The starting design was a 76-residue helical minibinder directed at a bacterial cupin domain-containing protein. How it sat on that target was unclear, because the modelling could not place it reliably.

Target sequence: MESQPLPSQQRFVVCHLKEADFKTGGLRGYSAYRDLGVADATGGMAEAHVIRMIAPFRPELSVRHHHILQFQMVYCLKGWFETEFEGVGRHRLVAGSSWVQPPGIRHTVVGWSDDCELLEIHMPTQIETVSDE

Starting binder: MTAAEAREKFIKRITFYTEMKYDVDKAAGNKDLTKDAFVEAYKNLPKDPTLFGATKEEELAIVKDTIEETLKKKKQ

Predicted complex (target, then binder):
Amino acid sequence: MESQPLPSQQRFVVCHLKEADFKTGGLRGYSAYRDLGVADATGGMAEAHVIRMIAPFRPELSVRHHHILQFQMVYCLKGWFETEFEGVGRHRLVAGSSWVQPPGIRHTVVGWSDDCELLEIHMPTQIETVSDE
Amino acid sequence: MTAAEAREKFIKRITFYTEMKYDVDKAAGNKDLTKDAFVEAYKNLPKDPTLFGATKEEELAIVKDTIEETLKKKKQ
């Protein structure tokens, strides 16, 4: 088995918290994203951002779906976030908790706290989200 | 879930998105509360789930109609 070469063309970046860096998601008004500079620094190999929930969860927003990607991790920074995963059940992240979502796993968000903030990391930067409903 | 049920749920979701954006933008004093501006905002949702069983063209047509109807109701 041959080892993979190390990526050689990434840049060093530092991202400090600035409240003005939280941007609403266009039409999707229930969350704001703070870019951490990872997509640019890695040339599209990875994405990382902080997601802040800014409106209450509504059941009509809950769509069973999956992602076309290579890696995804969610780390809860504040509050709680709850998702049901096909085959492995319903799980709630609290501050300090994380999960890894295997590629293609079907899942449905079922709730979040008013103060919920998440670190999300996925690879590559550009991914596709597909409805399973 | 049938294709009709998936379409109805999708329309509800786009309706809720449109209502939320309208309320936020209006409170902030944004004057660009047009159908075209909201359709452009939809196109910039790269991680939102698609409409099951629809082409991108069919999905966009439904989004445009839903945004238009929702904005008409909000402006009454």

Every structure and every effect on binding described here was predicted by computation, and none was measured. Each candidate carried substitutions in the binder and was compared with its parent, the best design up to that point.

## Candidate 1: K21W

K21W, in the binder's first helix, decreased predicted affinity. A flexible cation became a bulky indole, but neither version had a dependable pose from which to read a cause.

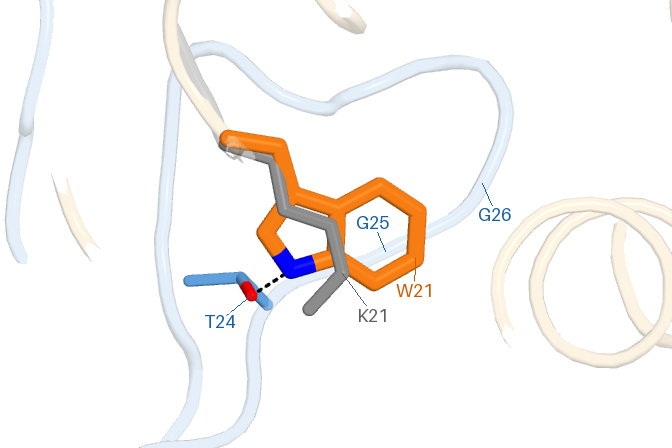
K21W near target Thr24, Gly25 and Gly26, with the old binder laid onto the new pose, the old side chain gray, the new one orange and target residues blue. Dashes in these pictures mark polar contacts in a single prediction; some don't hold up in repeat predictions, and the text doesn't count them.

## Candidate 2: A6I and M20Q

A6I with M20Q underperformed in silico. The first helix gained hydrophobic bulk at one site and polarity at another. The binding mode stayed unresolved, and neither substitution could be blamed alone.

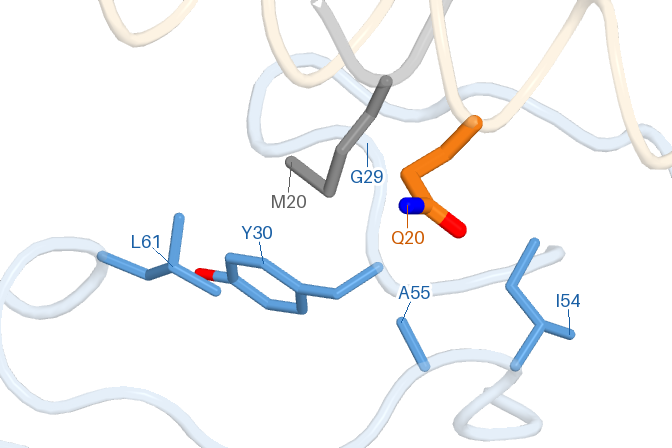
M20Q with target Gly29, Tyr30, Ile54, Ala55 and Leu61.

## Candidate 3: K21Y and F52K

Combining K21Y with the loop substitution F52K weakened predicted binding. An aromatic replacement for binder Lys21 again accompanied a loss, although the second change and an uncertain pose left the reason open.

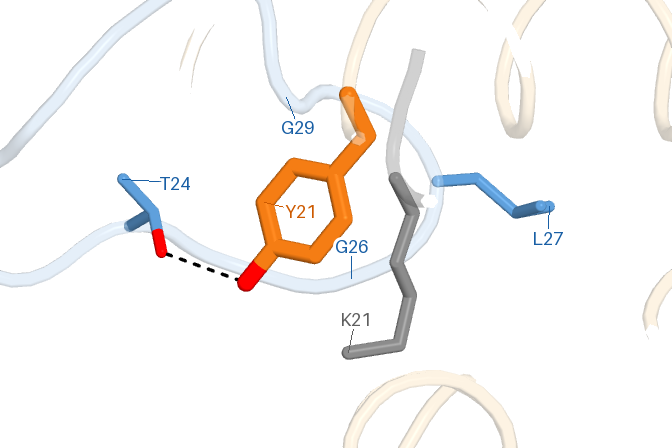
K21Y beside target Thr24, Gly26, Leu27 and Gly29.

## Candidate 4: M20I

M20I was predicted to be neutral. This candidate could be placed, with its first-helix Ile20 against target Gly29, Tyr30 and Ala55. That patch appeared to accept a branched hydrophobe, but with no advantage over methionine the parent was kept.

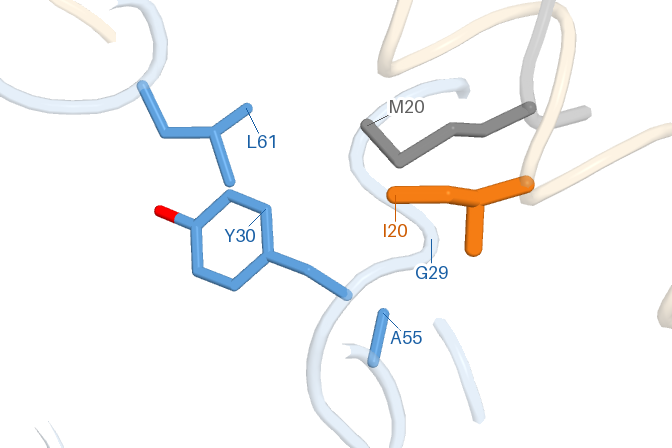
M20I among target Gly29, Tyr30, Ala55 and Leu61.

## Candidate 5: R13A

With R13A, predicted affinity fell. The first helix lost a long, positively charged side chain, but the placement was too uncertain to say which interaction went with it.

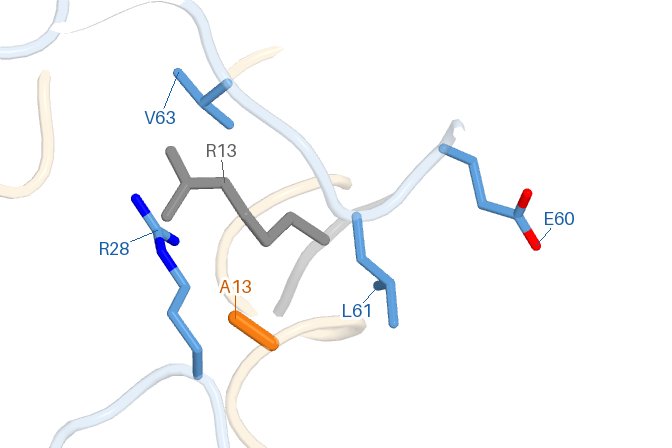
R13A near target Arg28, Glu60, Leu61 and Val63.

## Candidate 6: A41W

A41W, in the second helix, was predicted to be deleterious. An indole needs much more room than a methyl group, so crowding was conceivable, though no trustworthy pose supported that reading.

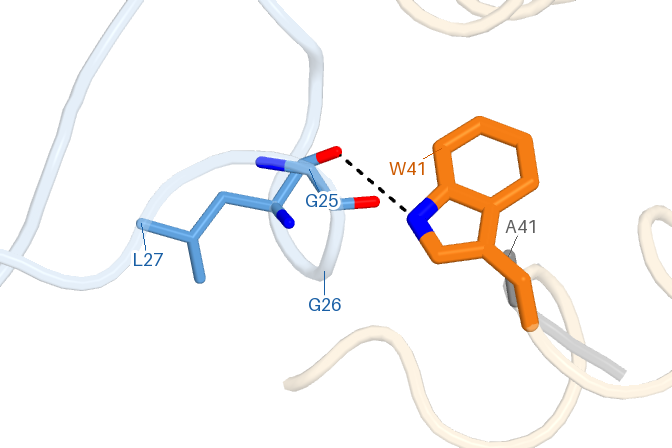
A41W beside target Gly25, Gly26 and Leu27.

## Candidate 7: F52Y

F52Y left predicted binding essentially unchanged. Adding a hydroxyl to this loop ring did not settle the binder's position, and the starting design remained the parent.

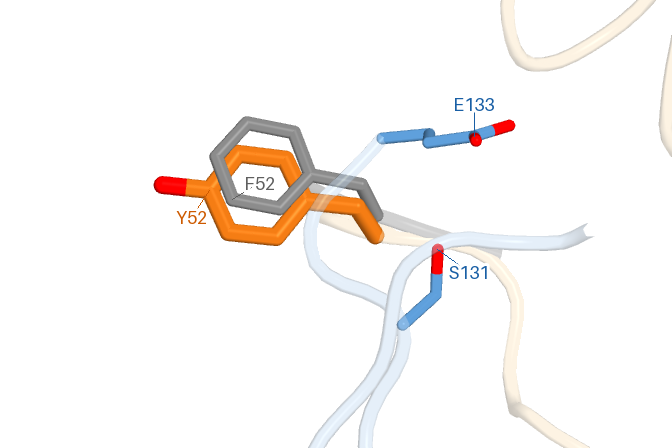
F52Y with target Ser131 and Glu133.

## Candidate 8: A6R and F16V

A6R and F16V together increased predicted affinity, and both were carried forward. The binder now took a defined position. Along its first helix, Arg6 lay against target Glu133, while Val16 nestled against target Arg58, Glu60 and Leu61.

Arginine plausibly suited its acidic neighbour, although no salt bridge was modelled between them. The compact valine may have fitted beside the leucine and the aliphatic stems of the charged residues more easily than a phenyl ring. Because the substitutions arrived together, the gain belonged to the pair.

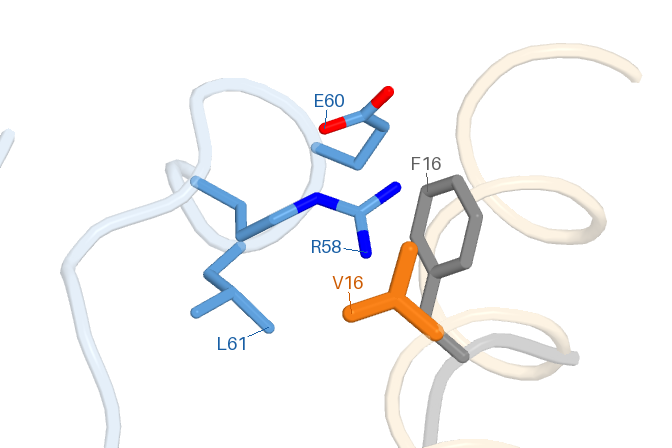
F16V with target Arg58, Glu60 and Leu61.

## Candidate 9: R6H and K12Y

R6H with K12Y made predicted binding much weaker. In the parent, binder Arg6 met target Glu133 and binder Lys12 grazed target Glu60, whereas the candidate could not be placed with confidence. Removing positive charge near those carboxylates was a possible cause, but the two effects could not be separated.

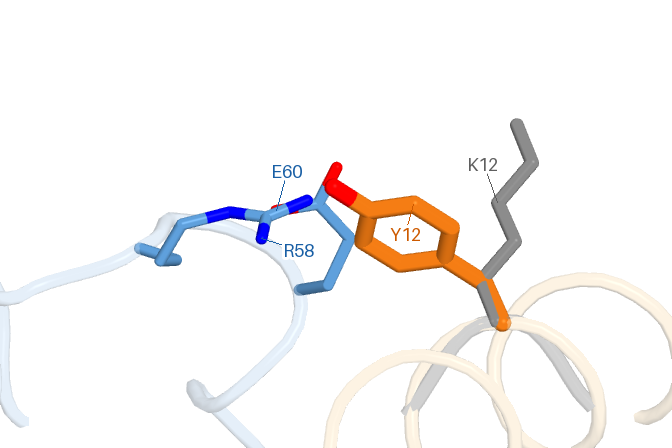
K12Y near target Arg58 and Glu60, with the candidate laid onto the parent's pose.

## Candidate 10: K21Y and L45E

K21Y paired with L45E underperformed the parent in silico. Binder Lys21 had rested on target Leu27, and the binder's loop residue Leu45 on target Gly26, Leu27 and Arg28. Both substitutions thus altered residues facing the same target loop, and either could have cost the binder its defined pose.

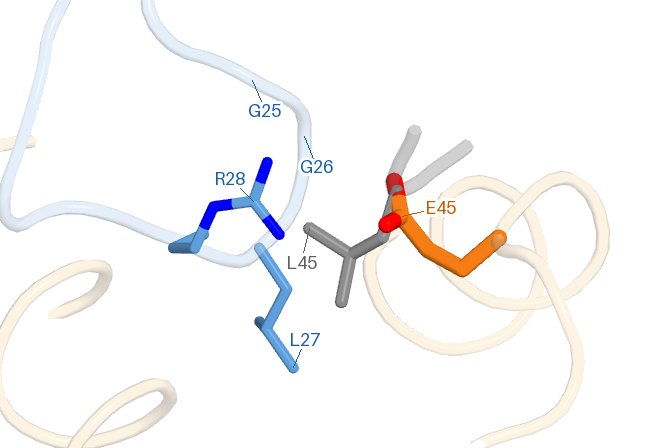
L45E beside target Gly25, Gly26, Leu27 and Arg28, with the candidate laid onto the parent's pose.

## Candidate 11: F38L and P49Q

F38L with P49Q had little effect on predicted affinity and was not adopted. In the second helix, binder Leu38 met target Leu27 as the phenylalanine had, suggesting that the ring was dispensable. Binder Pro49 had fitted against target Val63, His65, Thr129 and Ser131, whereas Gln49 only brushed target Arg28 and Val63. Elsewhere, binder Asp48 gained contact with target Thr129, and binder Met1 left target Glu133. The contacts did not clearly explain why losing the proline's packing cost so little.

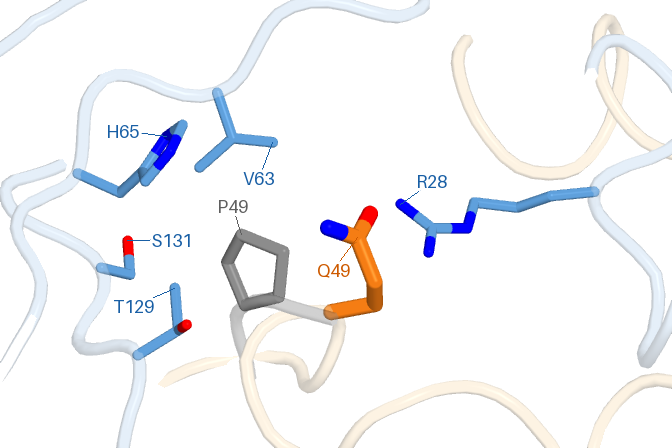
P49Q among target Arg28, Val63, His65, Thr129 and Ser131.

## Candidate 12: V16K and T50Q

Under V16K and T50Q, the modelled interface deteriorated sharply and the pose became unreliable. Binder Val16 had been seated against target Arg58, Glu60 and Leu61, while binder Thr50 had only skimmed target Ser131. A long cation beside target Arg58 was a reasonable suspect, though the loop substitution could also have contributed.

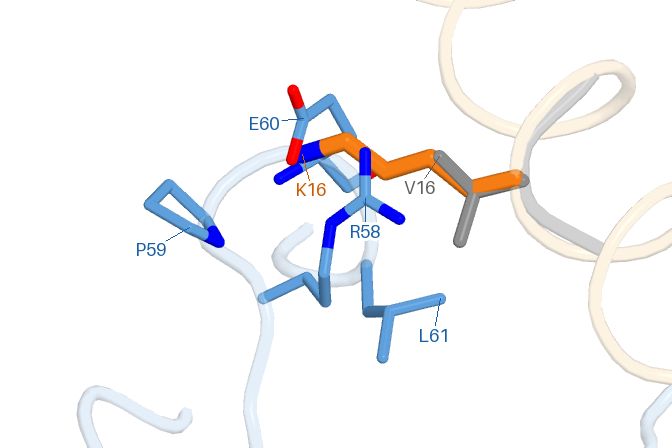
V16K near target Arg58, Pro59, Glu60 and Leu61, with the candidate laid onto the parent's pose.

## Candidate 13: V16N

V16N alone greatly decreased predicted affinity. Asparagine is close to valine in size, yet exchanging them beside target Arg58, Glu60 and Leu61 left no convincing binding mode. The site probably favored a compact nonpolar group, since an amide is costly to bury without hydrogen-bond partners. That preference was also consistent with the phenylalanine and lysine versions.

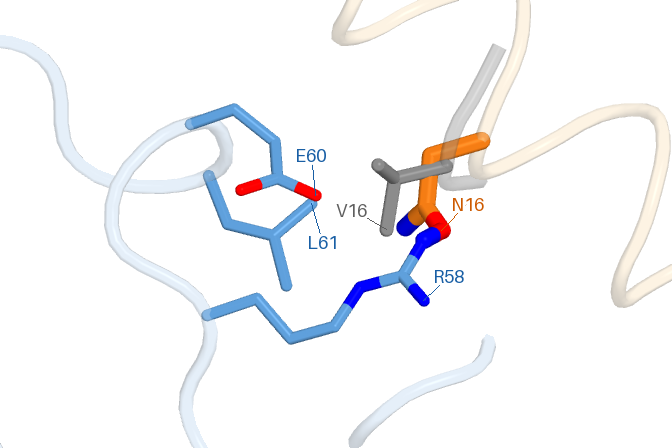
V16N with target Arg58, Glu60 and Leu61.

## Candidate 14: L45D

L45D was predicted to be beneficial and entered the parent. Where leucine had lain against target Gly26, Leu27 and Arg28, binder Asp45 kept the glycine contact and formed a salt bridge with Arg28. Binder Met20 also gained contact with target Gly29.

Pairing with the arginine's charge seemed worth more than the leucine's packing. The earlier L45E had offered the same charge, but its longer reach may have fitted poorly, or K21Y may have masked a benefit.

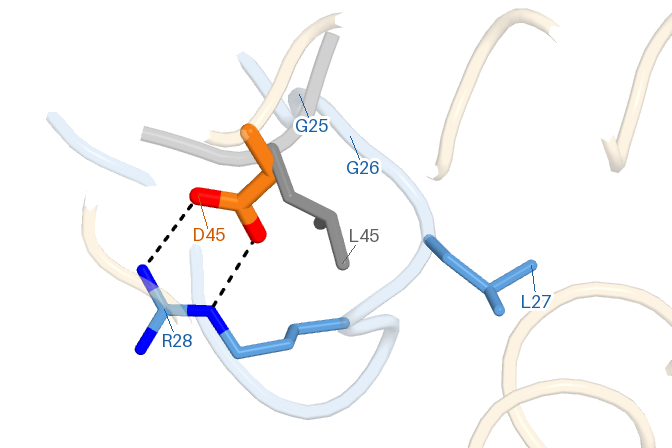
L45D beside target Gly25, Gly26, Leu27 and Arg28.

## Candidate 15: K9R

K9R performed about as well as the parent in silico and was not retained. Both side chains formed a salt bridge from the first helix to target Glu133. Arginine added a hydrogen bond to the backbone of target Ser62 but gave up lysine's packing against the glutamate. The shared charge was probably what counted.

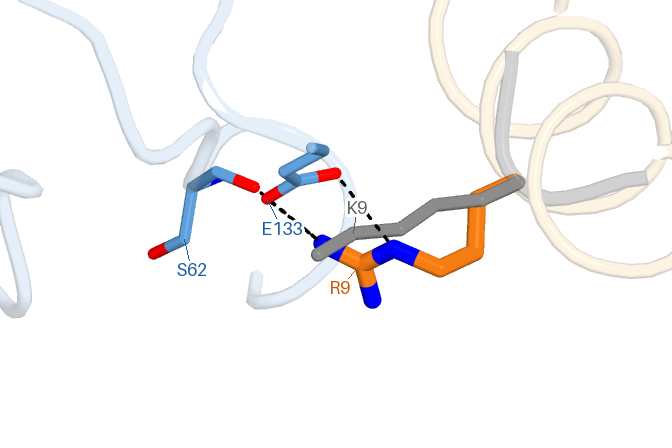
K9R with target Ser62 and Glu133.

## Candidate 16: D48I

D48I made predicted binding much stronger and was carried forward. Binder Asp48 had leaned on target Arg28 without forming a salt bridge, whereas Ile48 covered both target Leu27 and Arg28. New hydrogen bonds appeared too, from binder Lys21 to the backbone of target Thr24, and from binder Asp45 to the backbone of target Leu27 and Arg28.

Isoleucine likely gave the leucine and the arginine's stem a better nonpolar partner. Removing a negative charge near binder Asp45 may also have helped that residue settle onto the target loop.

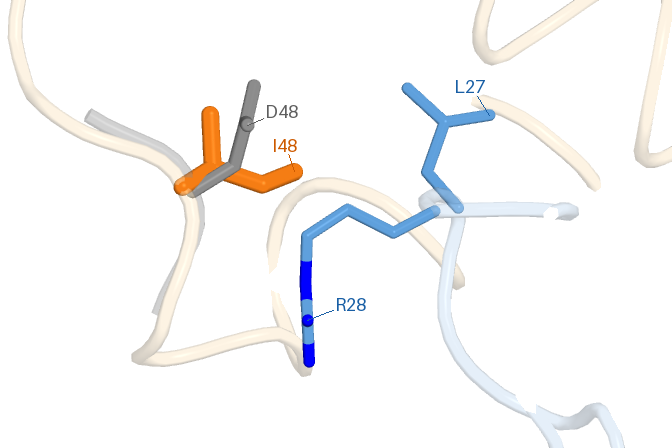
D48I beside target Leu27 and Arg28.

## Candidate 17: K47R

K47R was neutral for predicted affinity, so lysine stayed. Either residue at this binder loop position formed a salt bridge with target Glu120 and touched target Arg28 and Ile127. Arginine exchanged contact with target His67 for a hydrogen bond to target His122, while binder Thr50 lost its backbone hydrogen bond with target Thr129. The gains and losses apparently cancelled.

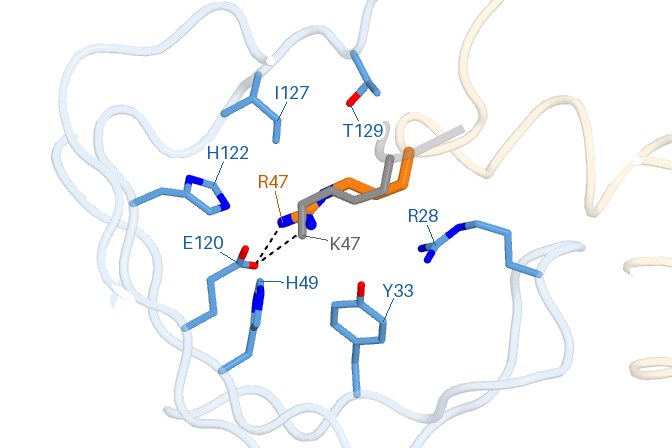
K47R among target Arg28, Tyr33, His49, Glu120, His122, Ile127 and Thr129.

## Candidate 18: I14Y

I14Y was predicted to be strongly deleterious. From the first helix, binder Ile14 had scarcely reached target Leu27, and tyrosine made fuller contact. Binder Thr50 also gained a backbone hydrogen bond to target Ser131. However, binder Lys21 lost its hydrogen bond to target Thr24, and binder Lys47 came away from target Arg28 and His67. The larger ring may have won its local contact by displacing the surrounding interface.

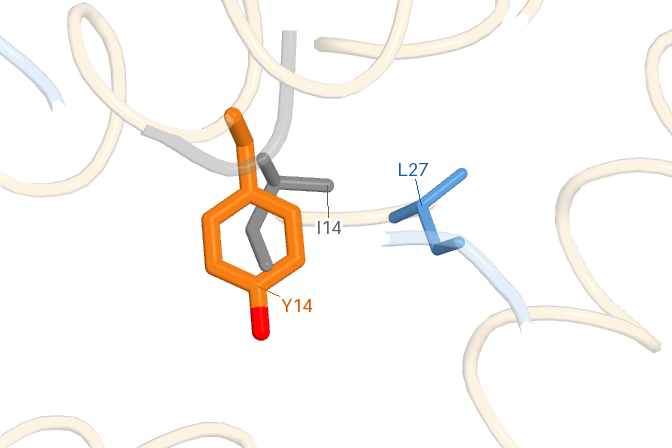
I14Y next to target Leu27.

## The resulting design

The best design was candidate 16, carrying A6R, F16V, L45D and D48I. It far outperformed the start in silico, and its interface was modelled with confidence.

Final binder: MTAAERREKFIKRITVYTEMKYDVDKAAGNKDLTKDAFVEAYKNDPKIPTLFGATKEEELAIVKDTIEETLKKKKQ

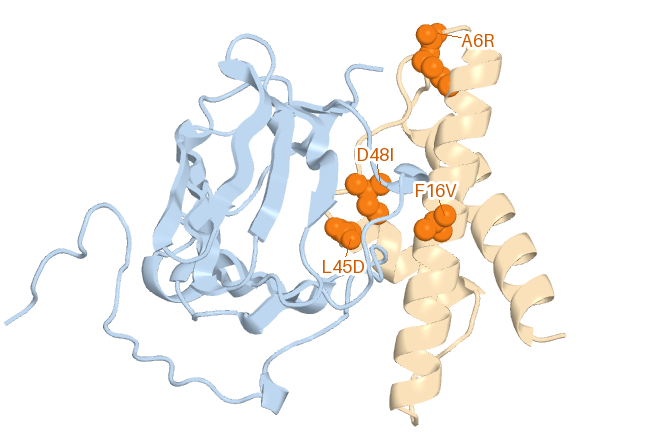
The whole final complex, with the target pale blue, the binder pale orange and side chains that differ from the start as orange spheres.

## What the predictions favored

The modelled interface centred on target Leu27 and Arg28. Binder Tyr17, Lys21, Phe38, Ala41, Tyr42, Ile48 and Ile67 surrounded the leucine. Here the predictions favored a branched hydrophobe at binder position 48 and an aspartate at 45, which engaged both the arginine's charge and the target backbone.

Along the first helix, they favored a small nonpolar residue at 16, facing target Arg58, Glu60 and Leu61, with binder Met20 extending the packing to target Gly29 and Tyr30. Complementary charges added to this: binder Arg6 and Lys9 by target Glu133, binder Glu19 with target Arg58, and binder Lys47 with target Glu120. Lysine and arginine served about equally at binder positions 9 and 47.

The predictions argued against a polar residue at binder position 16, trimming binder Arg13 to alanine, and placing large aromatics at binder positions 14, 21 or 41, where the residues around target Leu27 probably left little room.